# Designing a minibinder against an archease domain-containing protein

The target is an archease domain-containing protein from Candidatus Acetothermia bacterium.

Target sequence: MEEIIIQRDEQNRILGLTGRGMEEGSLATTSTLHFLQATISSMTDYLHVTPDFSVGKELHLVVDRSDSHLNREIDAIMETLVIGLKMLAKEYPGDFVVHEATVSIRV

Starting binder: SSFLQDVAKEAKERLKNPEAKKALAEMSDEELVAFFKKRFGMSEQRALFFQSLVQERGFDEFVENA

Structure prediction before any mutation:
């Protein structure tokens, strides 16, 4: 089962995502990686920011918001990615799921 | 692109020492965010993302999965 977890802050701004259960050769995994590459390339080529990205046992994409002037553009790119991933999950309902989590400081 | 590797490397090293491991496990959410900002030069949003990973997993699983 492929799972994507979208991490948002308390203002619903996307901080990043975590991918689990990625399976080489599956169509769902291949499509997810294409969406992620398009997202990363949009940030690097048009916004000149580089998100933190790694693929190990889990996949992580961490948004770079160090330039606050780009937050609207970053949000547009990331929200488009999330929409695309949710559409993909509808095509593979037994094999692919997207969850969202709000990150907050307890205490 | 190196923050994930940097955090994993730092955590792996600290987990070898029982006293450092205990100190990591005892950090509050606010202490973790401050730690990531100070130690790695993270923005607040980036530090929140890493704090959420560690809060969900603990440093042991974060290191194992990174």
């Amino acid at each position: 089962m492929e799972e994507i977890i979208i991490q948002r802050d308390e203002q619903n701004r996307i901080l990043g995502l975590t991918g689990r259960g990625m399976e080489e050769g599956s169509l769902a995994t291949t499509s997810t990686l294409h969406f992620l590459q398009a997202t990363i390339s949009s940030m690097t080529d048009y916004l000149h920011v580089t998100p933190d990205f790694s693929v190990g046992k889990e996949l992580h994409l961490v948004v770079d918001r160090s330039d606050s002037h780009l937050n609207r553009e970053i949000d547009a790119i990331m929200e488009t990615l999330v929409i695309g991933l949710k559409m993909l999950a509808k095509e593979y309902p037994g094999d692919f799921v997207v969850h969202e989590a709000t990150v907050s400081i307890r205490v | 692109s190196s923050f994930l590797q940097d955090v994993a490397k730092e955590a792996k090293e600290r987990l070898k020492n029982p006293e450092a491991k205990k100190a990591l496990a005892e950090m509050s959410d606010e202490e973790l965010v401050a730690f990531f900002k100070k130690r790695f030069g993270m923005s607040e949003q980036r530090a929140l993302f890493f704090q959420s990973l560690v809060q969900e997993r603990g440093f042991d699983e974060f290191v194992e999965n990174a």

Every structure and binding effect here is computed, and none is measured.

## Ala11Ile

Binder Ala11, in helix 1, has no steady contact with the target. If we make Ala11Ile, do we lose predicted affinity?

No, we gain a great deal, and this becomes the current lead. Ile11 has no steady target contact either, but binder Ser2 and Gln5 now pack against target Ser54, and binder Phe49 reaches target His60. The larger side chain may act indirectly, by settling helix 1 within the binder.

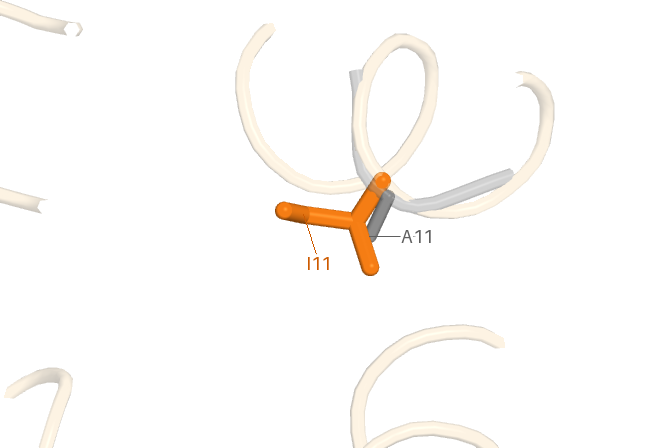
Ala11Ile, with no target residue near enough to draw; close-ups show old side chains in gray, new ones in orange and target residues in blue. Throughout, dashed lines are the polar contacts of just the one model drawn; the text goes by what most predictions agree on, which may be fewer bonds.

## Leu53Tyr + Arg57Val + Ala66Ser

In binder helix 4, Leu53 rests on target His60, and Arg57 forms a salt bridge with target Glu58 near the like-charged Arg20. The binder's terminal Ala66 grazes target Gly56 and Lys57. Does predicted binding rise after these changes?

No, it falls sharply, and no reliable complex emerges. Crowding by tyrosine or loss of the salt bridge could be responsible, but this step cannot separate them.

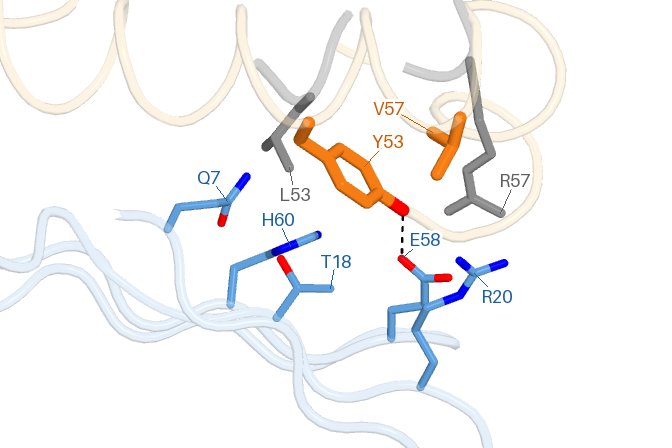
Leu53Tyr + Arg57Val near target Arg20, Glu58 and His60.

## Ala25Glu + Gln51Leu + Glu56Gln

Binder Ala25, in helix 2, has no steady target contact. In helix 4, Gln51 brushes target Val103 and Ser104, while Glu56 pairs with target Arg20. Would you expect this set to improve, impair or maintain binding?

It likely improves binding, and all three changes enter the current lead. Leu51 packs against target Val103, Gln56 gives up the salt bridge and lightly touches target Ile5, Gln7 and Ala101, and Glu25 makes no steady contact. Leucine against valine is a plausible nonpolar gain, though the credit belongs to the set.

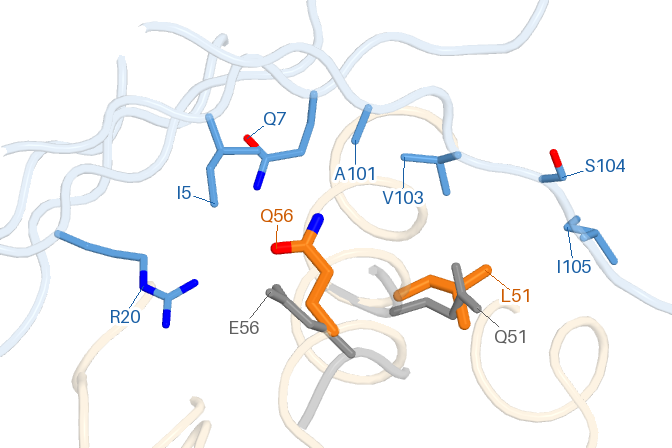
Gln51Leu + Glu56Gln with target Ile5, Gln7, Arg20, Ala101 and Val103.

## Asn65Leu

Binder Asn65, in helix 5, makes backbone-to-backbone hydrogen bonds with target Lys57 and Glu58 and leans on Glu58. Is Asn65Leu predicted to bind more tightly than the current lead?

No, modelled binding is much weaker. Leu65 packs against target Glu58 and His60, but the backbone bonds disappear. Asparagine may favor a local shape that allows them.

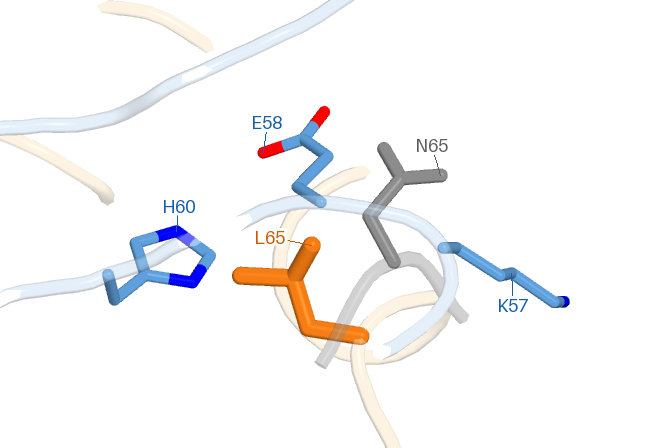
Asn65Leu beside target Lys57, Glu58 and His60.

## Ser52Ile + Leu53Met + Ala66Phe

Binder Ser52 lies against target Val103 and binder Leu53 against target His60, while binder Ala66 skims target Gly56 and His60. Would you keep this variant or drop it?

Drop it, since predicted binding suffers badly. Ile52 adds target Gln7 and Ala101 to its contacts, and Met53 and Phe66 both touch target His60. However, binder Phe3 and Leu4 lose their backbone hydrogen bonds to target Asp52. The added bulk may shift the binder off that anchor.

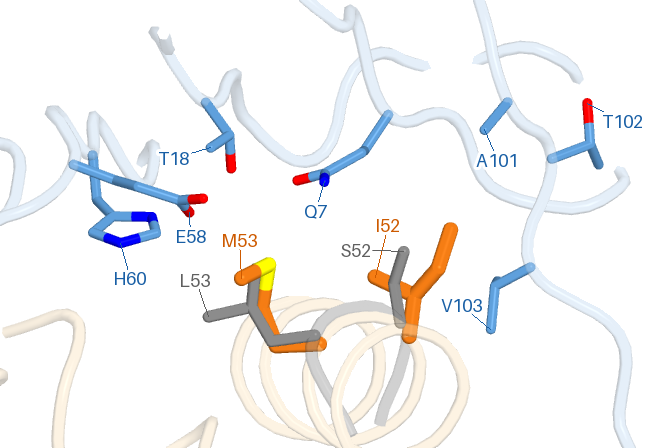
Ser52Ile + Leu53Met with target Gln7, His60, Ala101 and Val103.

## Leu51Lys

Binder Leu51 packs against target Val103. Is it true that Leu51Lys would leave predicted binding unaffected?

No, it drops steeply, and the binder cannot be placed with confidence. A charged group is probably a poor partner for this nonpolar spot.

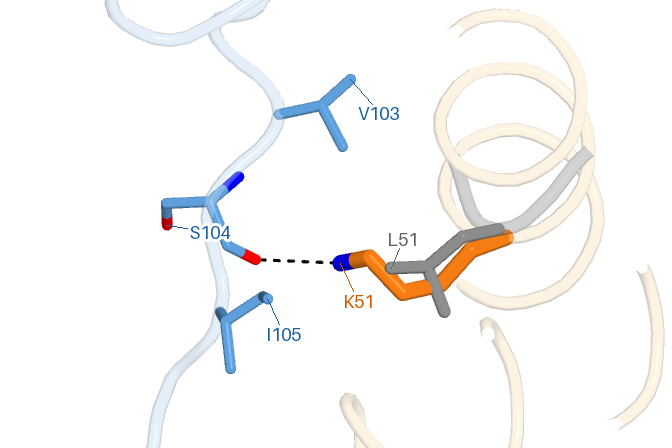
Leu51Lys by target Val103, Ser104 and Ile105.

## Phe49His

Binder Phe49, in helix 4, lies across target Gln7, Leu15, Gly16, Leu17, His60 and Val62. Does Phe49His cost us predicted affinity?

Yes, a large amount, and no dependable binding position is found. Histidine keeps a ring, but it is smaller and more polar, so it probably covers this largely nonpolar strand surface poorly.

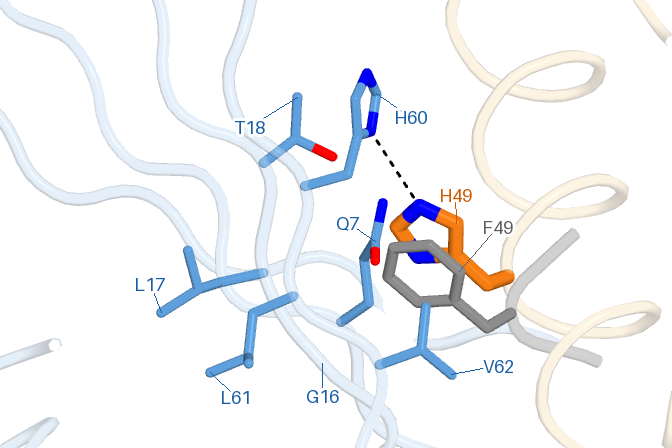
Phe49His over target Gln7, Gly16, Leu17, His60 and Val62.

## Leu48Ile + Leu53His + Arg57Tyr

In helix 4, binder Leu48 touches target Val103 and Ile105, binder Leu53 touches target His60, and binder Arg57 lies against target Arg20 while pairing with Glu58. Does computed binding rise with this trio?

No, it falls a long way, leaving the complex uncertain. Two packing residues and a salt bridge change together, so none can be blamed alone.

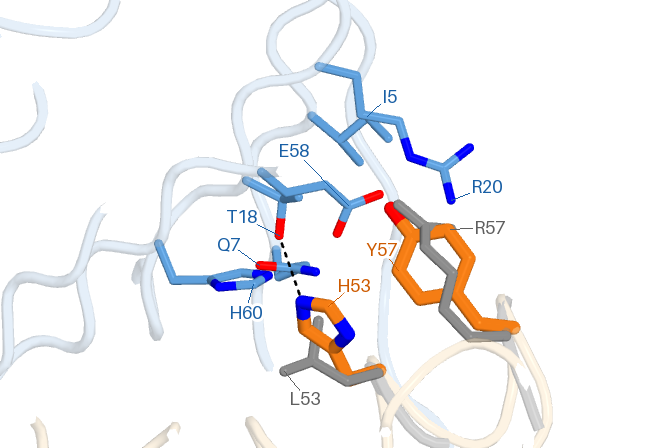
Arg57Tyr + Leu53His near target Arg20, Glu58 and His60.

## Glu30Asp

Binder Glu30, in helix 3, rests against target Ile105. Should we expect Glu30Asp to improve, impair or maintain binding?

It likely maintains binding, and the current lead keeps Glu30. The shorter Asp30 only grazes target Ile105, and binder Leu48 slips off target Val103. These contacts seem to have some slack.

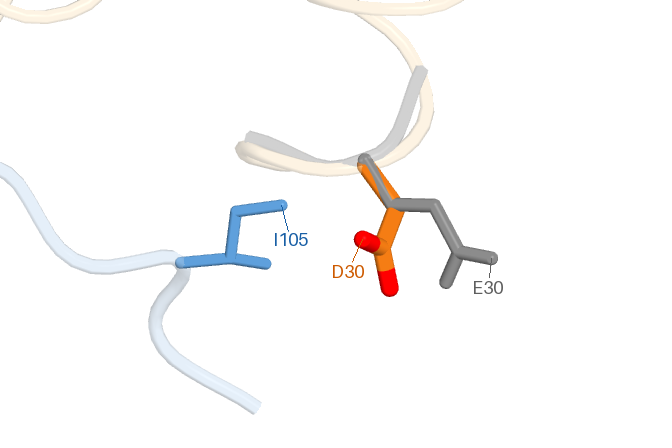
Glu30Asp next to target Ile105.

## Gln5Ser + Leu53Asn + Gln55Arg

Binder Gln5 touches target Ser54, and binder Leu53 touches target His60. Binder Gln55, in helix 4, hydrogen-bonds to the backbone of target Ser104 and lies against Arg106. Does this variant bind more tightly in the prediction?

No, it is far weaker, with no convincing bound arrangement. Asn53 offers less nonpolar surface, and Arg55 could repel target Arg106, though neither is tested alone.

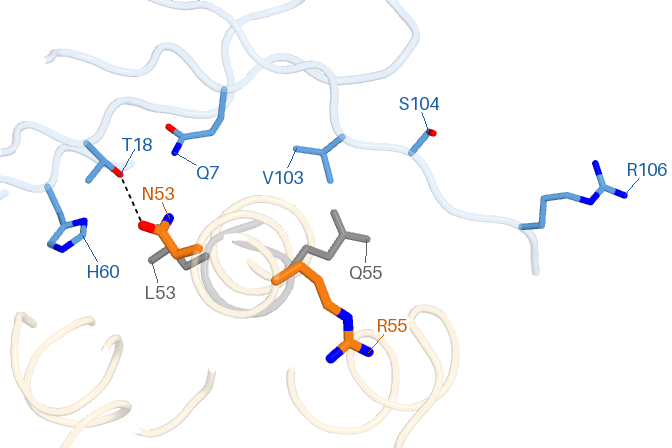
Leu53Asn + Gln55Arg with target His60, Ser104 and Arg106.

## Leu48Lys

Binder Leu48 packs against target Val103 and Ile105. Would you keep Leu48Lys or drop it?

Drop it, because predicted binding suffers. Lys48 retains target Ile105 but loses Val103. Its carbon chain probably replaces part of leucine's packing, while its charge suits the patch poorly.

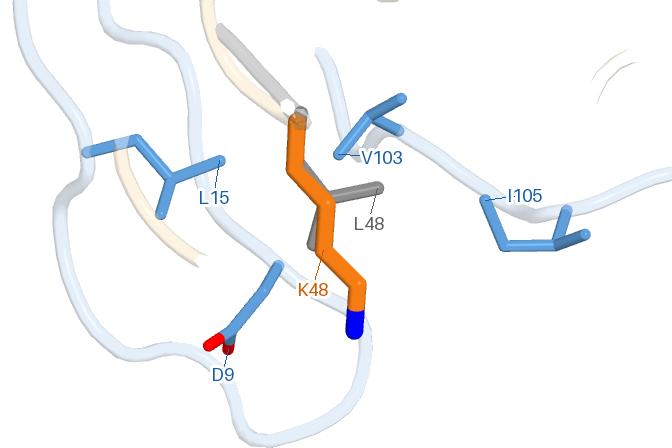
Leu48Lys among target Asp9, Leu15, Val103 and Ile105.

## Ser2Thr + Asp29Glu + Gln45Ser

Binder Ser2 touches target Ser54, and binder Gln45, in helix 4, touches target Leu15 and Arg65. Binder Asp29, in helix 3, packs against target Ile105 and Arg106, binding the latter through a salt bridge and a hydrogen bond to its backbone. Would these changes leave predicted binding unaffected?

No, it drops heavily. Thr2 keeps its contact, but Glu29 loses the salt bridge despite its charge, and Ser45 no longer reaches target Leu15. The backbone bonds to target Asp52 also vanish. Side-chain length may matter, though the causes are entangled.

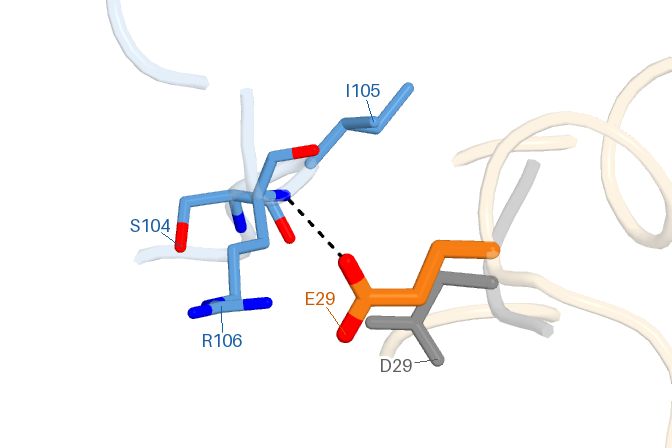
Asp29Glu by target Ser104, Ile105 and Arg106.

## Asp29Asn + Val33Ile + Glu64Lys

In helix 3, binder Asp29 holds target Arg106 and, like binder Val33, touches target Ile105. Binder Glu64, in helix 5, pairs with target Lys57. If we change all three, do we lose modelled affinity?

Yes, it falls greatly. Ile33 still touches target Ile105, and Asn29 bonds to the backbone of target Ser104 and Ile105, but Lys64 hardly meets target Lys57. Losing both salt bridges is a plausible cause.

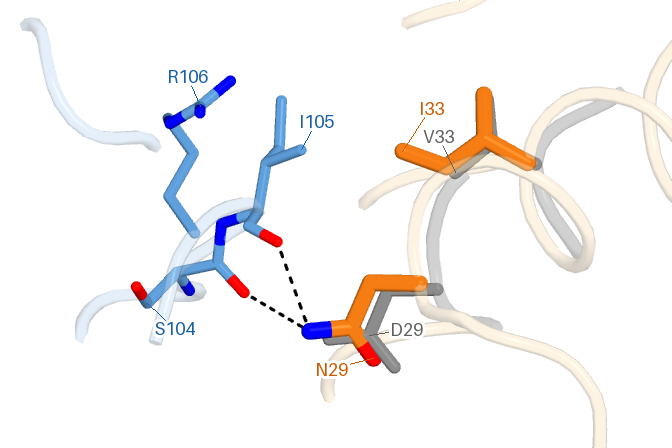
Asp29Asn + Val33Ile beside target Ser104, Ile105 and Arg106.

## Phe3Glu + Gln5His + Leu48Ile

In helix 1, binder Phe3 makes a backbone hydrogen bond to target Asp52, and binder Gln5 touches target Ser54. Binder Leu48 rests on target Val103 and Ile105. Does predicted binding rise here?

No, it plunges, and the binder's placement becomes unreliable. Glu3 could repel target Asp52, and isoleucine's branching could alter helix 4, but the step isolates neither.

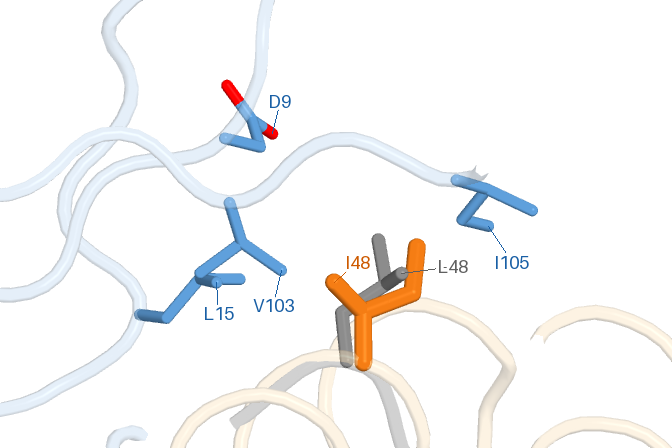
Leu48Ile near target Leu15, Val103 and Ile105.

## Ser2Thr + Asp29Asn + Phe49Glu

Binder Ser2 meets target Ser54, binder Asp29 holds target Ile105 and Arg106, and binder Phe49 covers the strands around target Leu15 and Val62. Is this set likely to improve, impair or maintain binding?

It likely impairs binding severely, with no trustworthy complex. Burying a charge at position 49 is a natural suspect, given the histidine result, but the other changes may contribute.

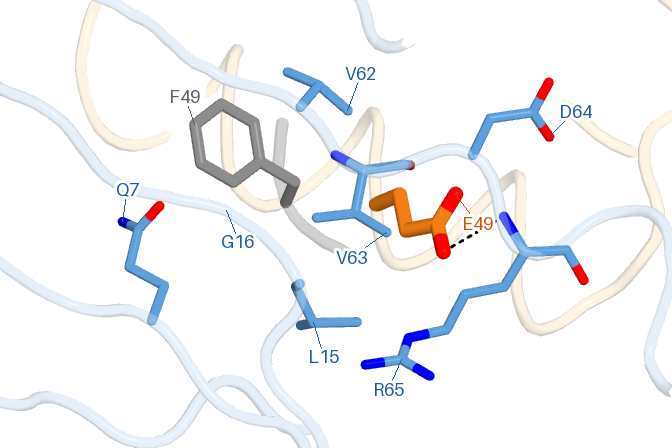
Phe49Glu with target Gln7, Leu15, Gly16 and Val62.

## Asp29Ile

Binder Asp29 makes its salt bridge and hydrogen bond to target Arg106 while touching Ile105. Is Asp29Ile predicted to bind more tightly than the current lead?

No, computed binding is far weaker. Ile29 keeps only the packing against target Ile105, and binder Gln55 loses target Ser104 and Arg106. This position seems to need aspartate's short, charged side chain.

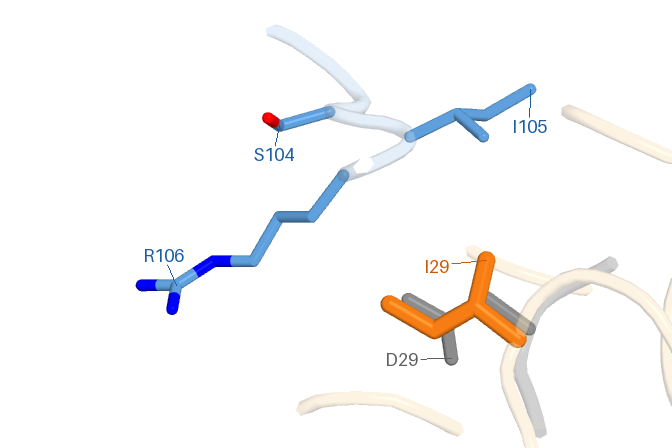
Asp29Ile against target Ser104, Ile105 and Arg106.

## Gln56Leu

Binder Gln56, in helix 4, only brushes target Ile5, Gln7 and Ala101. Would you keep Gln56Leu or drop it?

Keep it: predicted binding improves greatly, and this becomes the current lead. Leu56 packs against all three. Binder Ser52 gains a hydrogen bond to target Gln7 and binder Leu48 reaches target Leu15, although binder Phe49 loses target Leu17 and His60. Leucine probably fills a mostly nonpolar patch that glutamate and glutamine left underused.

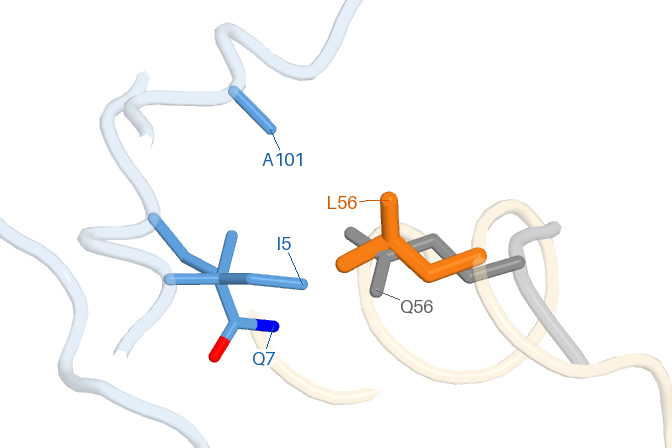
Gln56Leu with target Ile5, Gln7 and Ala101.

## Asn65Glu

Binder Asn65 packs against target Lys57 and Glu58 and pairs with their backbone. Is it true that Asn65Glu would leave predicted binding unaffected?

No, it drops sharply. Glu65 still hydrogen-bonds to the backbone of target Glu58, but brings like charges together. Repulsion may contribute, and, as with leucine here, the backbone-to-backbone pairing is lost.

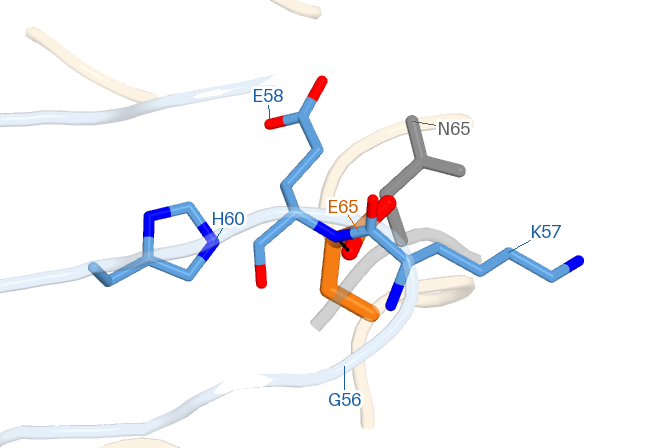
Asn65Glu near target Lys57, Glu58 and His60.

## Ser2His + Phe49Val + Arg57Ser

Binder Ser2 now just skims target Asp52, Phe53 and Ser54. Binder Phe49 covers target Gln7, Leu15, Gly16 and Val62, and binder Arg57 lies against target Arg20 while pairing with Glu58. Do these changes cost predicted affinity?

Yes, a great deal, and no credible complex forms. Valine may be too small to replace the ring, and serine cannot make the salt bridge, but their effects are not separated.

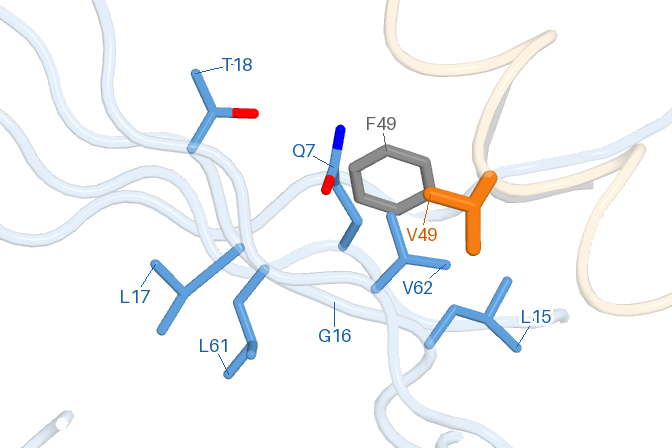
Phe49Val over target Gln7, Leu15, Gly16 and Val62.

## What this target wants from a binder

The best design carries Ala11Ile + Ala25Glu + Gln51Leu + Glu56Leu. Its modelled interface is confident, and it is predicted to bind far better than the starting binder.

Final binder: SSFLQDVAKEIKERLKNPEAKKALEEMSDEELVAFFKKRFGMSEQRALFFLSLVQLRGFDEFVENA

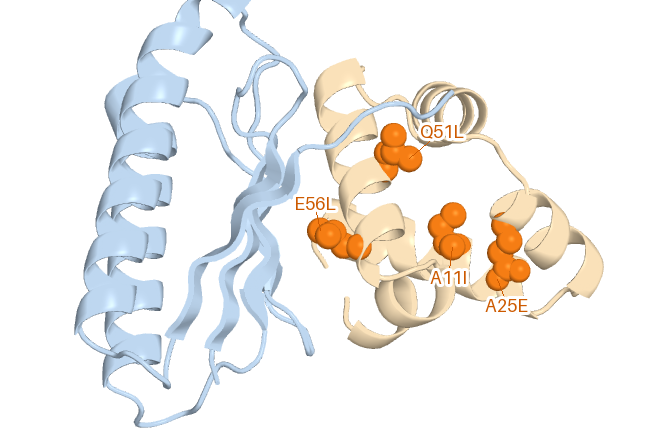
The final complex, with the target pale blue, the binder pale orange and side chains that differ from the start as orange spheres.

The predictions favor a largely nonpolar face on binder helix 4. That means phenylalanine at 49 over target Leu15, Gly16 and Val62, leucines at 48 and 51 against target Val103, and leucine at 56 against target Ile5, Gln7 and Ala101. Binder Leu53 and Arg57 look worth keeping, though they were only changed alongside other residues. Away from the interface, isoleucine is favored over alanine at 11.

Around that face, the predictions favor polar anchors: binder Asp29 at target Arg106, binder Asn65 along target Lys57 and Glu58, and the backbone of binder Phe3 and Leu4 at target Asp52. Binder position 30 accepts either acidic residue. The predictions argue against lysine at 48 or 51, a smaller or more polar residue at 49, and trading the anchors' hydrogen bonds for extra nonpolar bulk.